Target, a DUF2521 family protein from Peribacillus: MNVIMGLQERQREKQINYERRLLRDLSIEKLKVRILDFFNHDYSLGLCLTDVLEEGCFDVAIEAFLLGGNYGKFGYYGESMEDSRLRCKQEEKHLVDTLFNFILYWGKAGKMDIYSESLFYHCSAYVETWWLQGFQAGAKYYKLRLH

Starting design, a 67-residue minibinder: DDDDDDRVRLYLIEALPADDDGDDEYWFIFRIEDAAGRRRSILATGPEAALPDLVRAALARFRARFV

A model of the two together, with the target as the first chain:
């Protein structure tokens, strides 16, 4: 039991509660289907879905969704998705790189070439998909809180 | 190594019924935070009674890392 519960711990718990509320708009069923589609559409890449790969894709999807959700208020105030996306360009790039390197490491069954630009493009599209859904969920959540 | 596990926190974010086929089957979303403040999400599936075991498994999966 952690006896020392300071402001950082309370702020962390508030952040977790916020994430819970955003994730209510996330369909786990759609997420699992999207992961399957990611691997099925790219049979030419030689990727085989495994439990480890599915878990990594799930993790990145959640992070991308939450990242987009954090910027949803700007969409509510009329900022374009593109402009809001630029605000978190570094974070989004980190997620894409994380997913790409994760698949290279754990996807050995496909023997993927490190020069596969198709894999990087698919990782980028996957992250973008979840970011946009999170952005819309965040805008919706923010609208409901105000109105 | 071993010291990293002492500073890992796990939060249960969601507990959702899985498909109707499994009457007591749930999807659990765990958020796990390491000492550096990085967070990862792990999806676990099972009956509610298995939650303590699913938590231990999620922490082991986080320790194994995806890199």
């Amino acid at each position: 039991m952690n006896v020392i519960m300071g402001l950082q711990e309370r702020q962390r718990e508030k952040q977790i509660n916020y994430e819970r509320r955003l994730l209510r708009d996330l369909s786990i069923e759609k997420l699992k289907v999207r992961i399957l589609d990611f691997f099925n559409h790219d049979y030419s890449l030689g990727l085989c879905l495994t439990d480890v790969l599915e878990e990594g894709c799930f993790d990145v999807a959640i992070e991308a969704f939450l990242l987009g959700g954090n910027y949803g208020k700007f969409g509510y105030y009329g900022e374009s998705m593109e402009d809001s996306r630029l605000r978190c360009k570094q974070e989004e790039k980190h997620l894409v790189d994380t997913l790409f390197n994760f698949i290279l490491y754990w996807g050995k069954a496909g023997k993927m070439d490190i020069y596969s630009e198709s894999l990087f493009y698919h990782c980028s599209a996957y992250v973008e998909t979840w970011w946009l859904q999170g952005f819309q969920a965040g805008a919706k959540y923010y609208k409901l809180r105000l109105h | 190594d071993d010291d990293d596990d002492d500073r890992v926190r796990l939060y249960l974010i969601e507990a959702l019924p899985a498909d109707d086929d499994g009457d007591d089957e749930y999807w659990f979303i765990f958020r796990i935070e390491d000492a550096a403040g990085r967070r990862r999400s792990i999806l676990a599936t099972g009956p509610e009674a298995a939650l303590p075991d699913l938590v231990r498994a999620a922490l082991a999966r986080f320790r194994a890392r995806f890199v």

The site is mostly helical. One stretch of the target runs from Glu9 to Lys32, mixing charged residues with the nonpolar Ile16, Leu23 and Ile28. Another sets Phe58 and Ile62 among the acidic Glu55, Asp59 and Glu63. The binder meets this surface with three strands and a helix. All structures here are modeled, and every verdict on binding is a prediction drawn from them, not a measurement. Each variant is compared with the baseline, the best design up to that point.

Variant 1 changes Tyr11 to Leu and Ile13 to Val in the first strand, Trp27 to Leu in the second, and Phe66 to Arg in the helix. It is predicted to be damaging, and the starting design remains the baseline. Leu11 only grazes the target's Arg12 and Ile16, Val13 loses steady contact, and Leu27 keeps the target's Ile28 but not Glu29 or Lys32. Arg66 rests against the target's Trp106 in place of a backbone hydrogen bond. The smaller strand residues plausibly cover too little surface, though the pose also shifts and no edit is isolated.

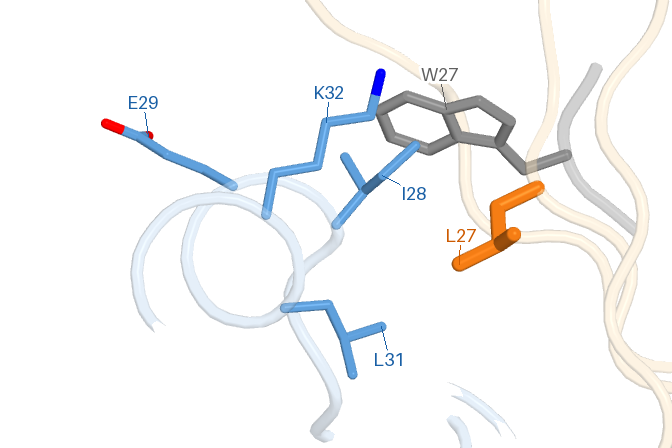
Trp27 to Leu near the target's Ile28, Glu29 and Lys32, with the old side chain gray, the new one orange and target residues blue. Each close-up shows one of several predicted models, with close polar atoms joined by dashes; the text counts only contacts that most of the models share.

Variant 2 makes Ile13 to Leu, Ala15 to Ile, Trp27 to Tyr and, in the helix, Arg65 to Trp. The calculation favors it, and all four edits enter the baseline. The pose shifts, and Leu13 adds the target's Glu19 and Leu23 to its contacts with Ile16 and Arg20. Tyr27 stays against the target's Ile28 and hydrogen bonds to Lys32. Where Arg65 had no steady partner, Trp65 lies against the target's Gly56, Asp59, Thr98 and Phe102 and hydrogen bonds to Asp59. An indole suits such a patch, offering both a broad nonpolar face and an NH donor. Position 15 makes no lasting contact either way, and the credit belongs to the set.

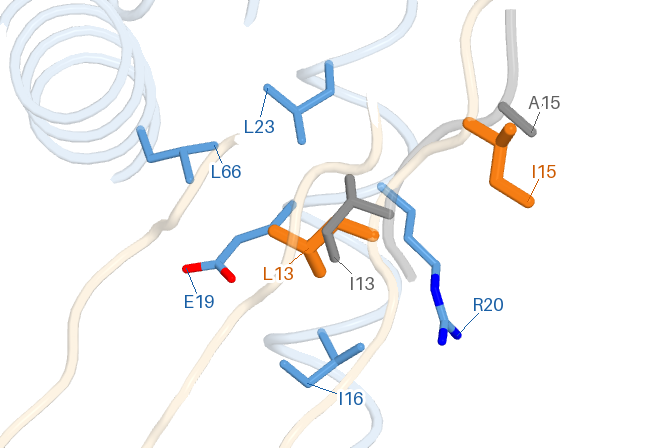
Ile13 to Leu and Ala15 to Ile, with the target's Ile16, Glu19, Arg20 and Leu23.

Variant 3 changes Ser41 to Ala in the third strand. This is predicted to be advantageous and is carried forward. The serine's side-chain hydrogen bonds to the target's Glu63 disappear, while the backbone bond to Glu63 and the packing against Ile62 remain. A methyl group may fit beside that isoleucine more comfortably than a hydroxyl, which must shed water to enter the interface.

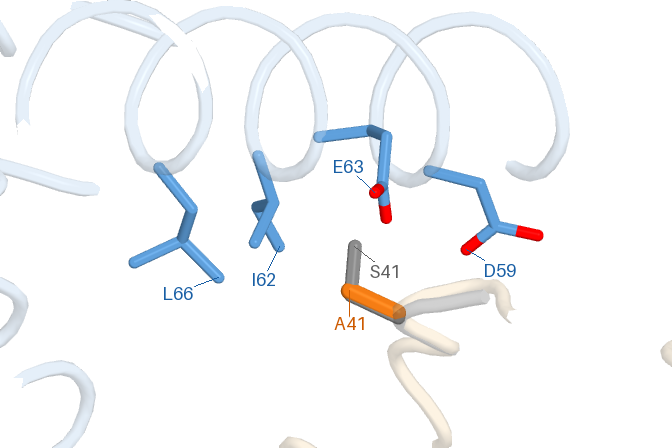
Ser41 to Ala beside the target's Asp59, Ile62, Glu63 and Leu66.

Variant 4, Tyr11 to Asp in the first strand, is predicted to be tolerated, with no gain to justify a new baseline. The tyrosine ring leans on the target's Arg12 and Ile16. Aspartate still touches Ile16 and forms a salt bridge with Arg12, so charge pairing seems to compensate for the lost ring.

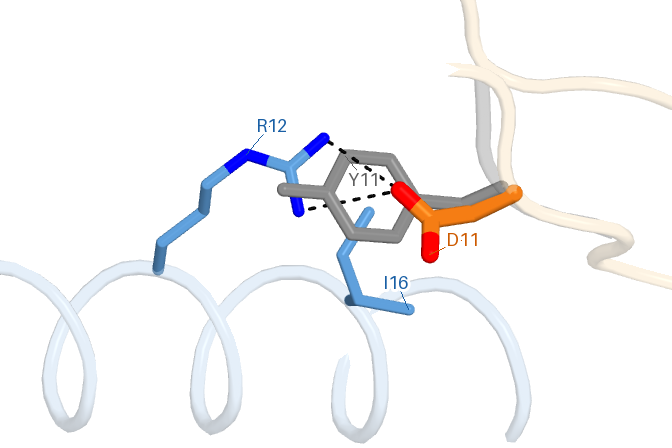
Tyr11 to Asp with the target's Arg12 and Ile16.

Variant 5 combines Glu33 to Lys, Arg40 to His, Leu43 to Met and Trp65 to His. The calculation strongly disfavors it, and it is dropped. Lys33 gives up the salt bridge to the target's Arg12, and His40 hardly reaches the target's Glu63, whereas Met43 preserves the leucine's contacts. His65 leaves the whole tryptophan patch and merely brushes the target's Trp106. That is the most extensive loss and a likely contributor, although the other edits cannot be excluded.

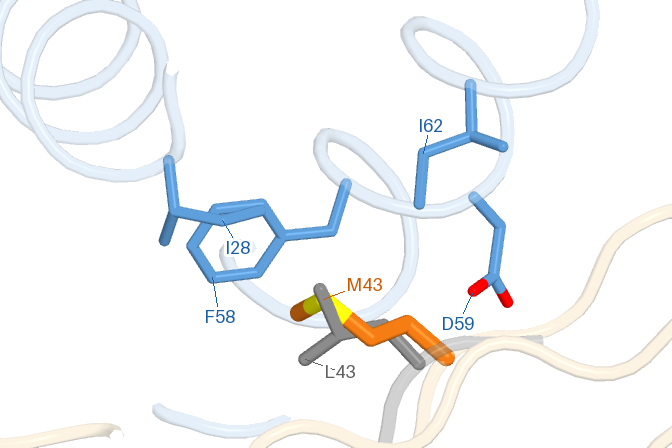
Leu43 to Met among the target's Ile28, Phe58, Asp59 and Ile62.

Variant 6 changes Asp23 to Asn in a binder loop, and the calculation is indifferent. Neither residue holds a contact with the target, so removing the charge alters little. The baseline keeps Asp23.

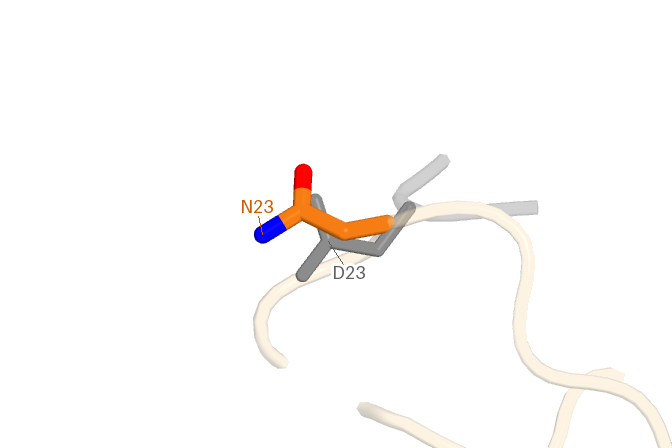
Asp23 to Asn, with no target residue near enough to draw.

Variant 7 makes Tyr11 to Leu, Tyr27 to Leu, Ile29 to Val and Leu43 to Thr across the three strands. It is predicted to be damaging and is set aside. Leu11 no longer reaches the target's Arg12, and Leu27 trades the hydrogen bond to the target's Lys32 for contact with Phe58. Val29 and Thr43 both lose the target's Ile62, although the threonine adds a hydrogen bond to Asp59. Thinner nonpolar cover around Ile62 is one reasonable explanation.

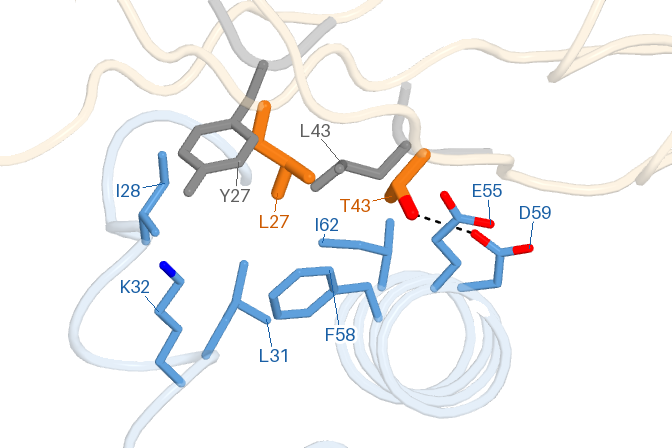
Leu43 to Thr and Tyr27 to Leu, with the target's Ile28, Lys32, Phe58, Asp59 and Ile62.

In variant 8, the edit is Ala50 to Gln, which is predicted to be neutral. This loop position does not engage the target with either side chain, and the baseline stands.

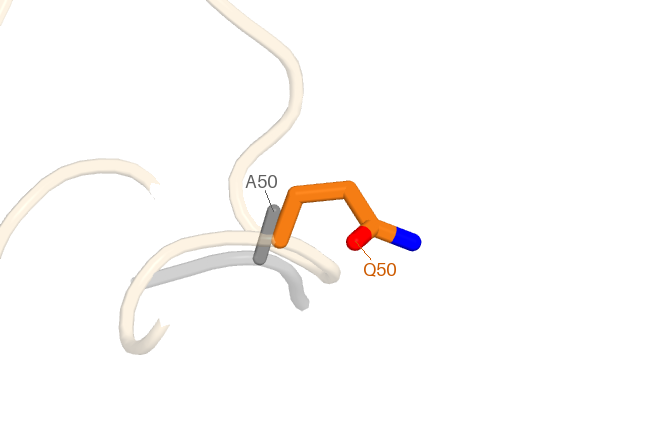
Ala50 to Gln, with no target residue within drawing range.

Variant 9 changes Arg9 to Tyr, Leu12 to Phe, Leu13 to Met and Tyr27 to Leu. It is predicted to be severely damaging, so none is kept. Tyr9 settles against the target's Arg12 and Ile16 but cannot make the salt bridge to Glu9. Phe12 loses the backbone hydrogen bond to the target's Arg20, which binder Leu10 now makes, and Met13 has none of the leucine's packing. Leu27 again lacks the bond to the target's Lys32. The first strand appears to have slipped along the target helix.

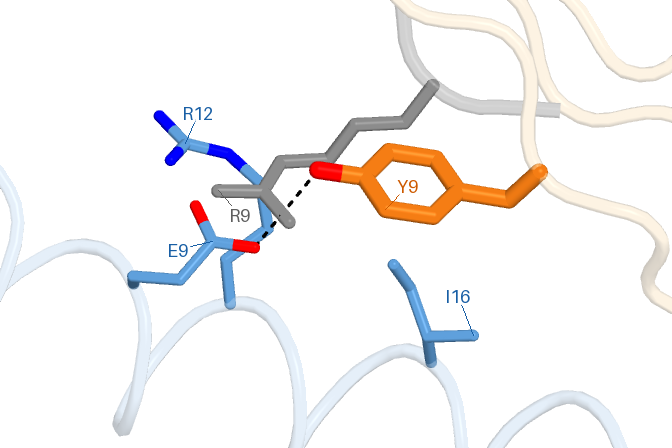
Arg9 to Tyr near the target's Glu9, Arg12 and Ile16, with the old binder laid onto the new pose.

Variant 10 changes only Leu13 to Ile. The calculation disfavors it, and Leu13 stays. Isoleucine retains the target's Glu19, Arg20 and Leu23 but loses Ile16. A new backbone hydrogen bond to Arg20, and a salt bridge from binder Glu14 to the target's Arg24, do not compensate. The two side chains are isomers, so shape probably decides: leucine branches farther from the backbone and seems to span this surface better. This also suggests that Leu13 contributes to the gain in variant 2.

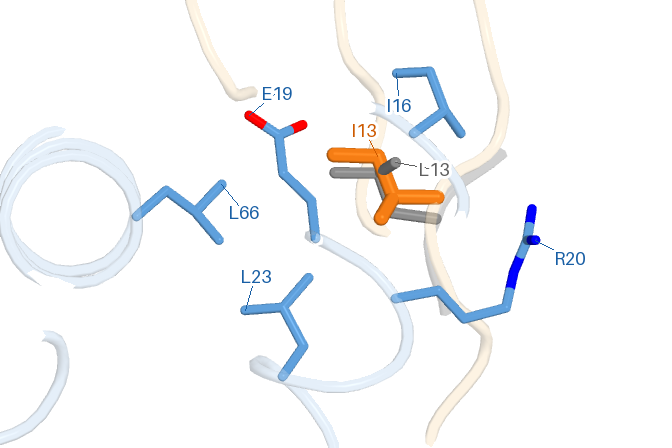
Leu13 to Ile against the target's Ile16, Glu19, Arg20 and Leu23.

Variant 11, Glu33 to Leu in the second strand, is predicted to be tolerated and leaves the baseline unchanged. The salt bridge with the target's Arg12 gives way to packing against the same residue. Arginine has a hydrocarbon stem as well as a charged tip, which may let it accept either partner.

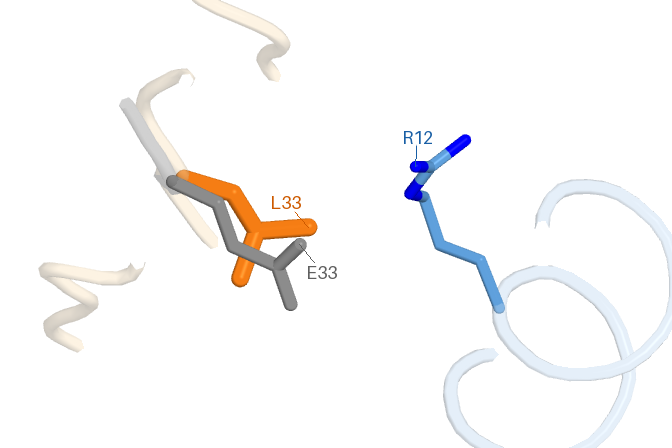
Glu33 to Leu next to the target's Arg12.

Variant 12 brings together Leu12 to Ile, Leu43 to Thr, Val55 to Ala and Trp65 to Arg. The combination is disfavored and is not adopted. Ile12 keeps the backbone bond to the target's Arg20, and binder position 55 stays clear of the target. Thr43 again exchanges the target's Ile62 for an extra hydrogen bond to Asp59, while Arg65 finds no steady partner despite the acidic residues nearby. Lost packing at 43 and 65 is the likeliest cause, with their shares unresolved.

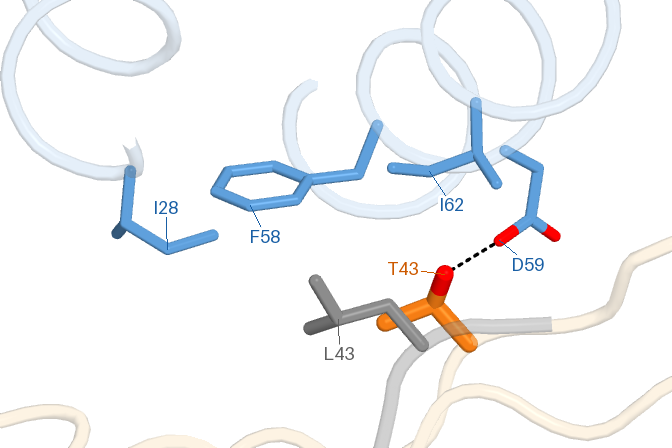
Leu43 to Thr with the target's Ile28, Phe58, Asp59 and Ile62.

Variant 13 changes Arg9 to Asn in the first strand. The prediction is essentially unchanged, and so is the baseline. Arginine pairs with the target's Glu9 but also sits close to the like charge of Arg12, whereas asparagine engages neither. The lost attraction and the relieved repulsion may roughly cancel.

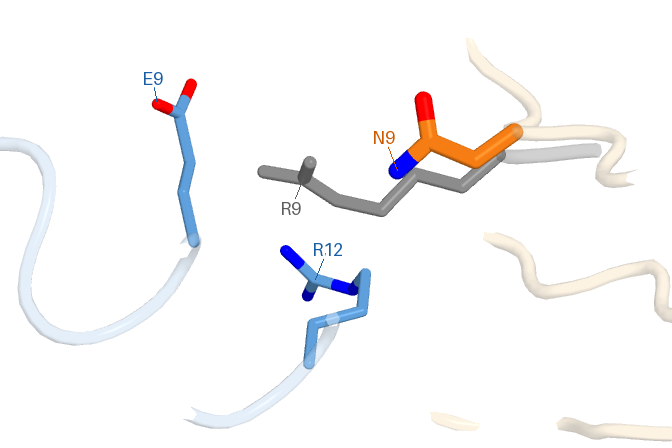
Arg9 to Asn near the target's Glu9 and Arg12.

Variant 14 makes Leu12 to Phe, Leu13 to Tyr, Arg40 to His and Leu43 to Ile. It is heavily disfavored and is discarded. The model cannot place the binder reliably, so there are no new contacts to interpret. In the baseline, positions 12 and 13 hold the target around Arg20, while 40 and 43 meet Glu63 and the Phe58–Ile62 patch. Disturbing both regions together may be too much.

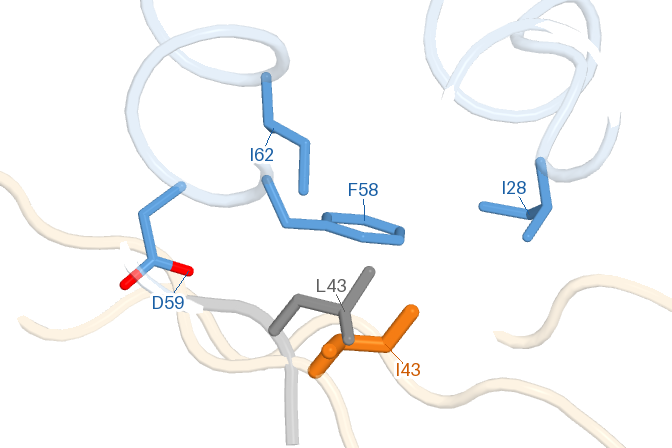
Leu43 to Ile, with the target's Ile28, Phe58, Asp59 and Ile62.

Variant 15 is Arg31 to Lys in the second strand. This edit is predicted to be damaging, and arginine is retained. Lysine still touches the target's Ile16 and forms salt bridges with Glu19 and Glu63, but binder Arg39 loses its own bridge to Glu19. Charge alone seems insufficient here. The broad guanidinium group may arrange this cluster better than a single ammonium group can.

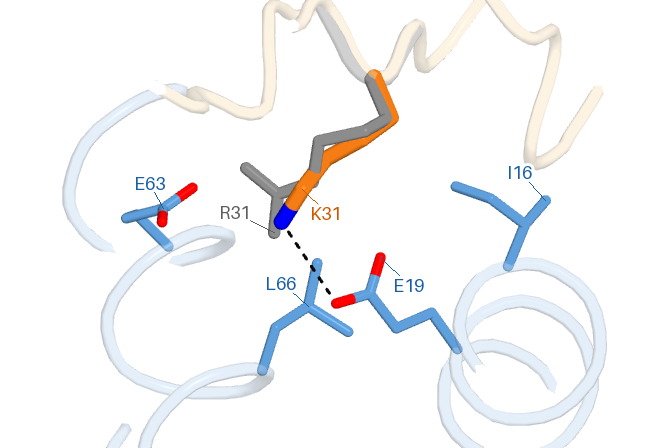
Arg31 to Lys among the target's Ile16, Glu19, Glu63 and Leu66.

Variant 16 changes Leu13 to Tyr, Ile29 to Val, Arg39 to Lys and Ala41 to Glu. It is predicted to be strongly damaging and is not kept. No dependable binding arrangement emerges, so any explanation rests on the baseline. There, tyrosine might crowd the space that Leu13 fills, and Glu41 would bring a negative charge next to the target's Glu63.

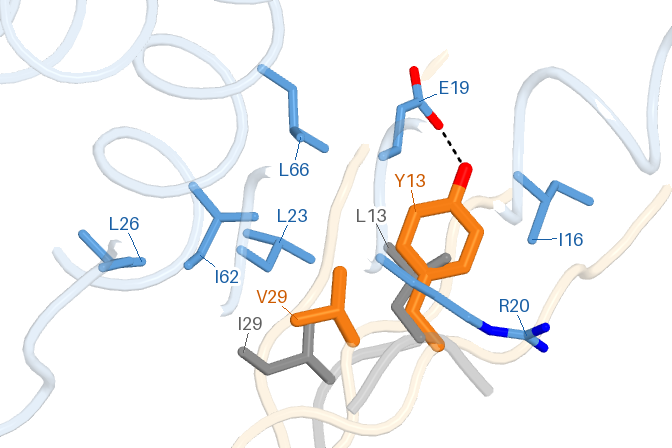
Leu13 to Tyr and Ile29 to Val, with the target's Ile16, Glu19, Arg20, Leu23 and Ile62.

Variant 17 makes Arg9 to Trp, Glu14 to Ile, Arg39 to Asn and Ala41 to Asp. The calculation disfavors it by a wide margin, and the baseline holds. Ile14 adds the target's Arg20 to its contact with Leu23, but Trp9 and Asn39 lose the salt bridges to the target's Glu9 and Glu19. Asp41 only skims the target and lacks alanine's backbone bond to Glu63, while binder Leu12 loses its bond to Arg20. Removing positive charge and adding a carboxylate beside the target's acids plausibly loosens the sheet's fit.

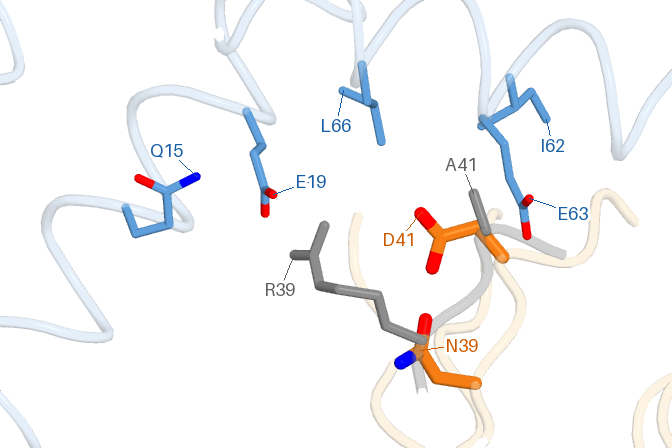
Ala41 to Asp and Arg39 to Asn near the target's Glu19, Ile62, Glu63 and Leu66.

Variant 18 changes Ile42 to Ser in the third strand. It is predicted to be severely damaging, and Ile42 stays. Both side chains make only glancing contact with the target's Asp59, so the direct contacts do not explain the result. The losses appear in the binder's helix: Arg61 stops packing against the target's Glu55, and Trp65 loses Gly56 and its hydrogen bond to Asp59. Ile42 may therefore support the helix from within the binder.

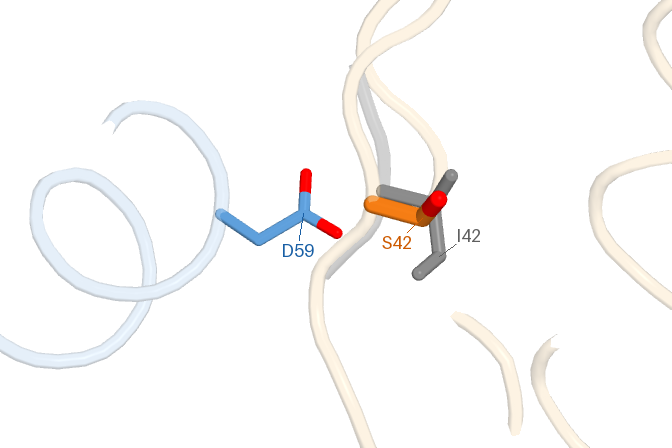
Ile42 to Ser beside the target's Asp59.

The best design overall is variant 3, which carries Leu13, Ile15, Tyr27, Ala41 and Trp65. The calculation favors it far above the start and models its interface with confidence.

Final design: DDDDDDRVRLYLLEILPADDDGDDEYYFIFRIEDAAGRRRAILATGPEAALPDLVRAALARFRAWFV

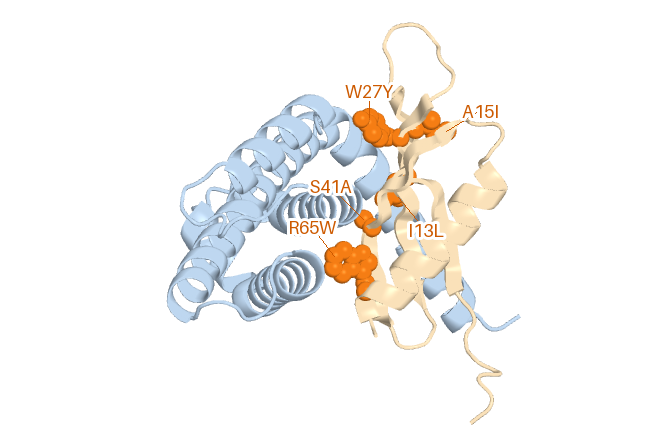
The whole final complex, with the target pale blue, the binder pale orange and side chains that differ from the start as orange spheres.

Against this target, the predictions favor well-fitted nonpolar packing alongside an arginine-rich charge cluster. Single edits give the firmest guidance: leucine at binder position 13 over the target's Ile16 and Leu23, a small alanine at 41 beside Ile62, arginine at 31 between Glu19 and Glu63, and isoleucine at 42, probably as internal support. Grouped edits suggest keeping Trp65 on the target's Gly56, Thr98 and Phe102 patch, Tyr27 at Ile28 and Lys32, Ile29 and Leu43 around Ile62, and Arg39 at Glu19. Backbone hydrogen bonds from binder positions 12, 41 and 43 complete the modeled interface.

Binder positions 9, 11 and 33, all near the target's Arg12, each accept a very different side chain, and loop positions 23 and 50 tolerate the edits tried. The predictions argue against lysine at 31 and serine at 42 and, less directly, against acids at 41, tyrosine at 13, or giving up nonpolar contact at 43 and 65.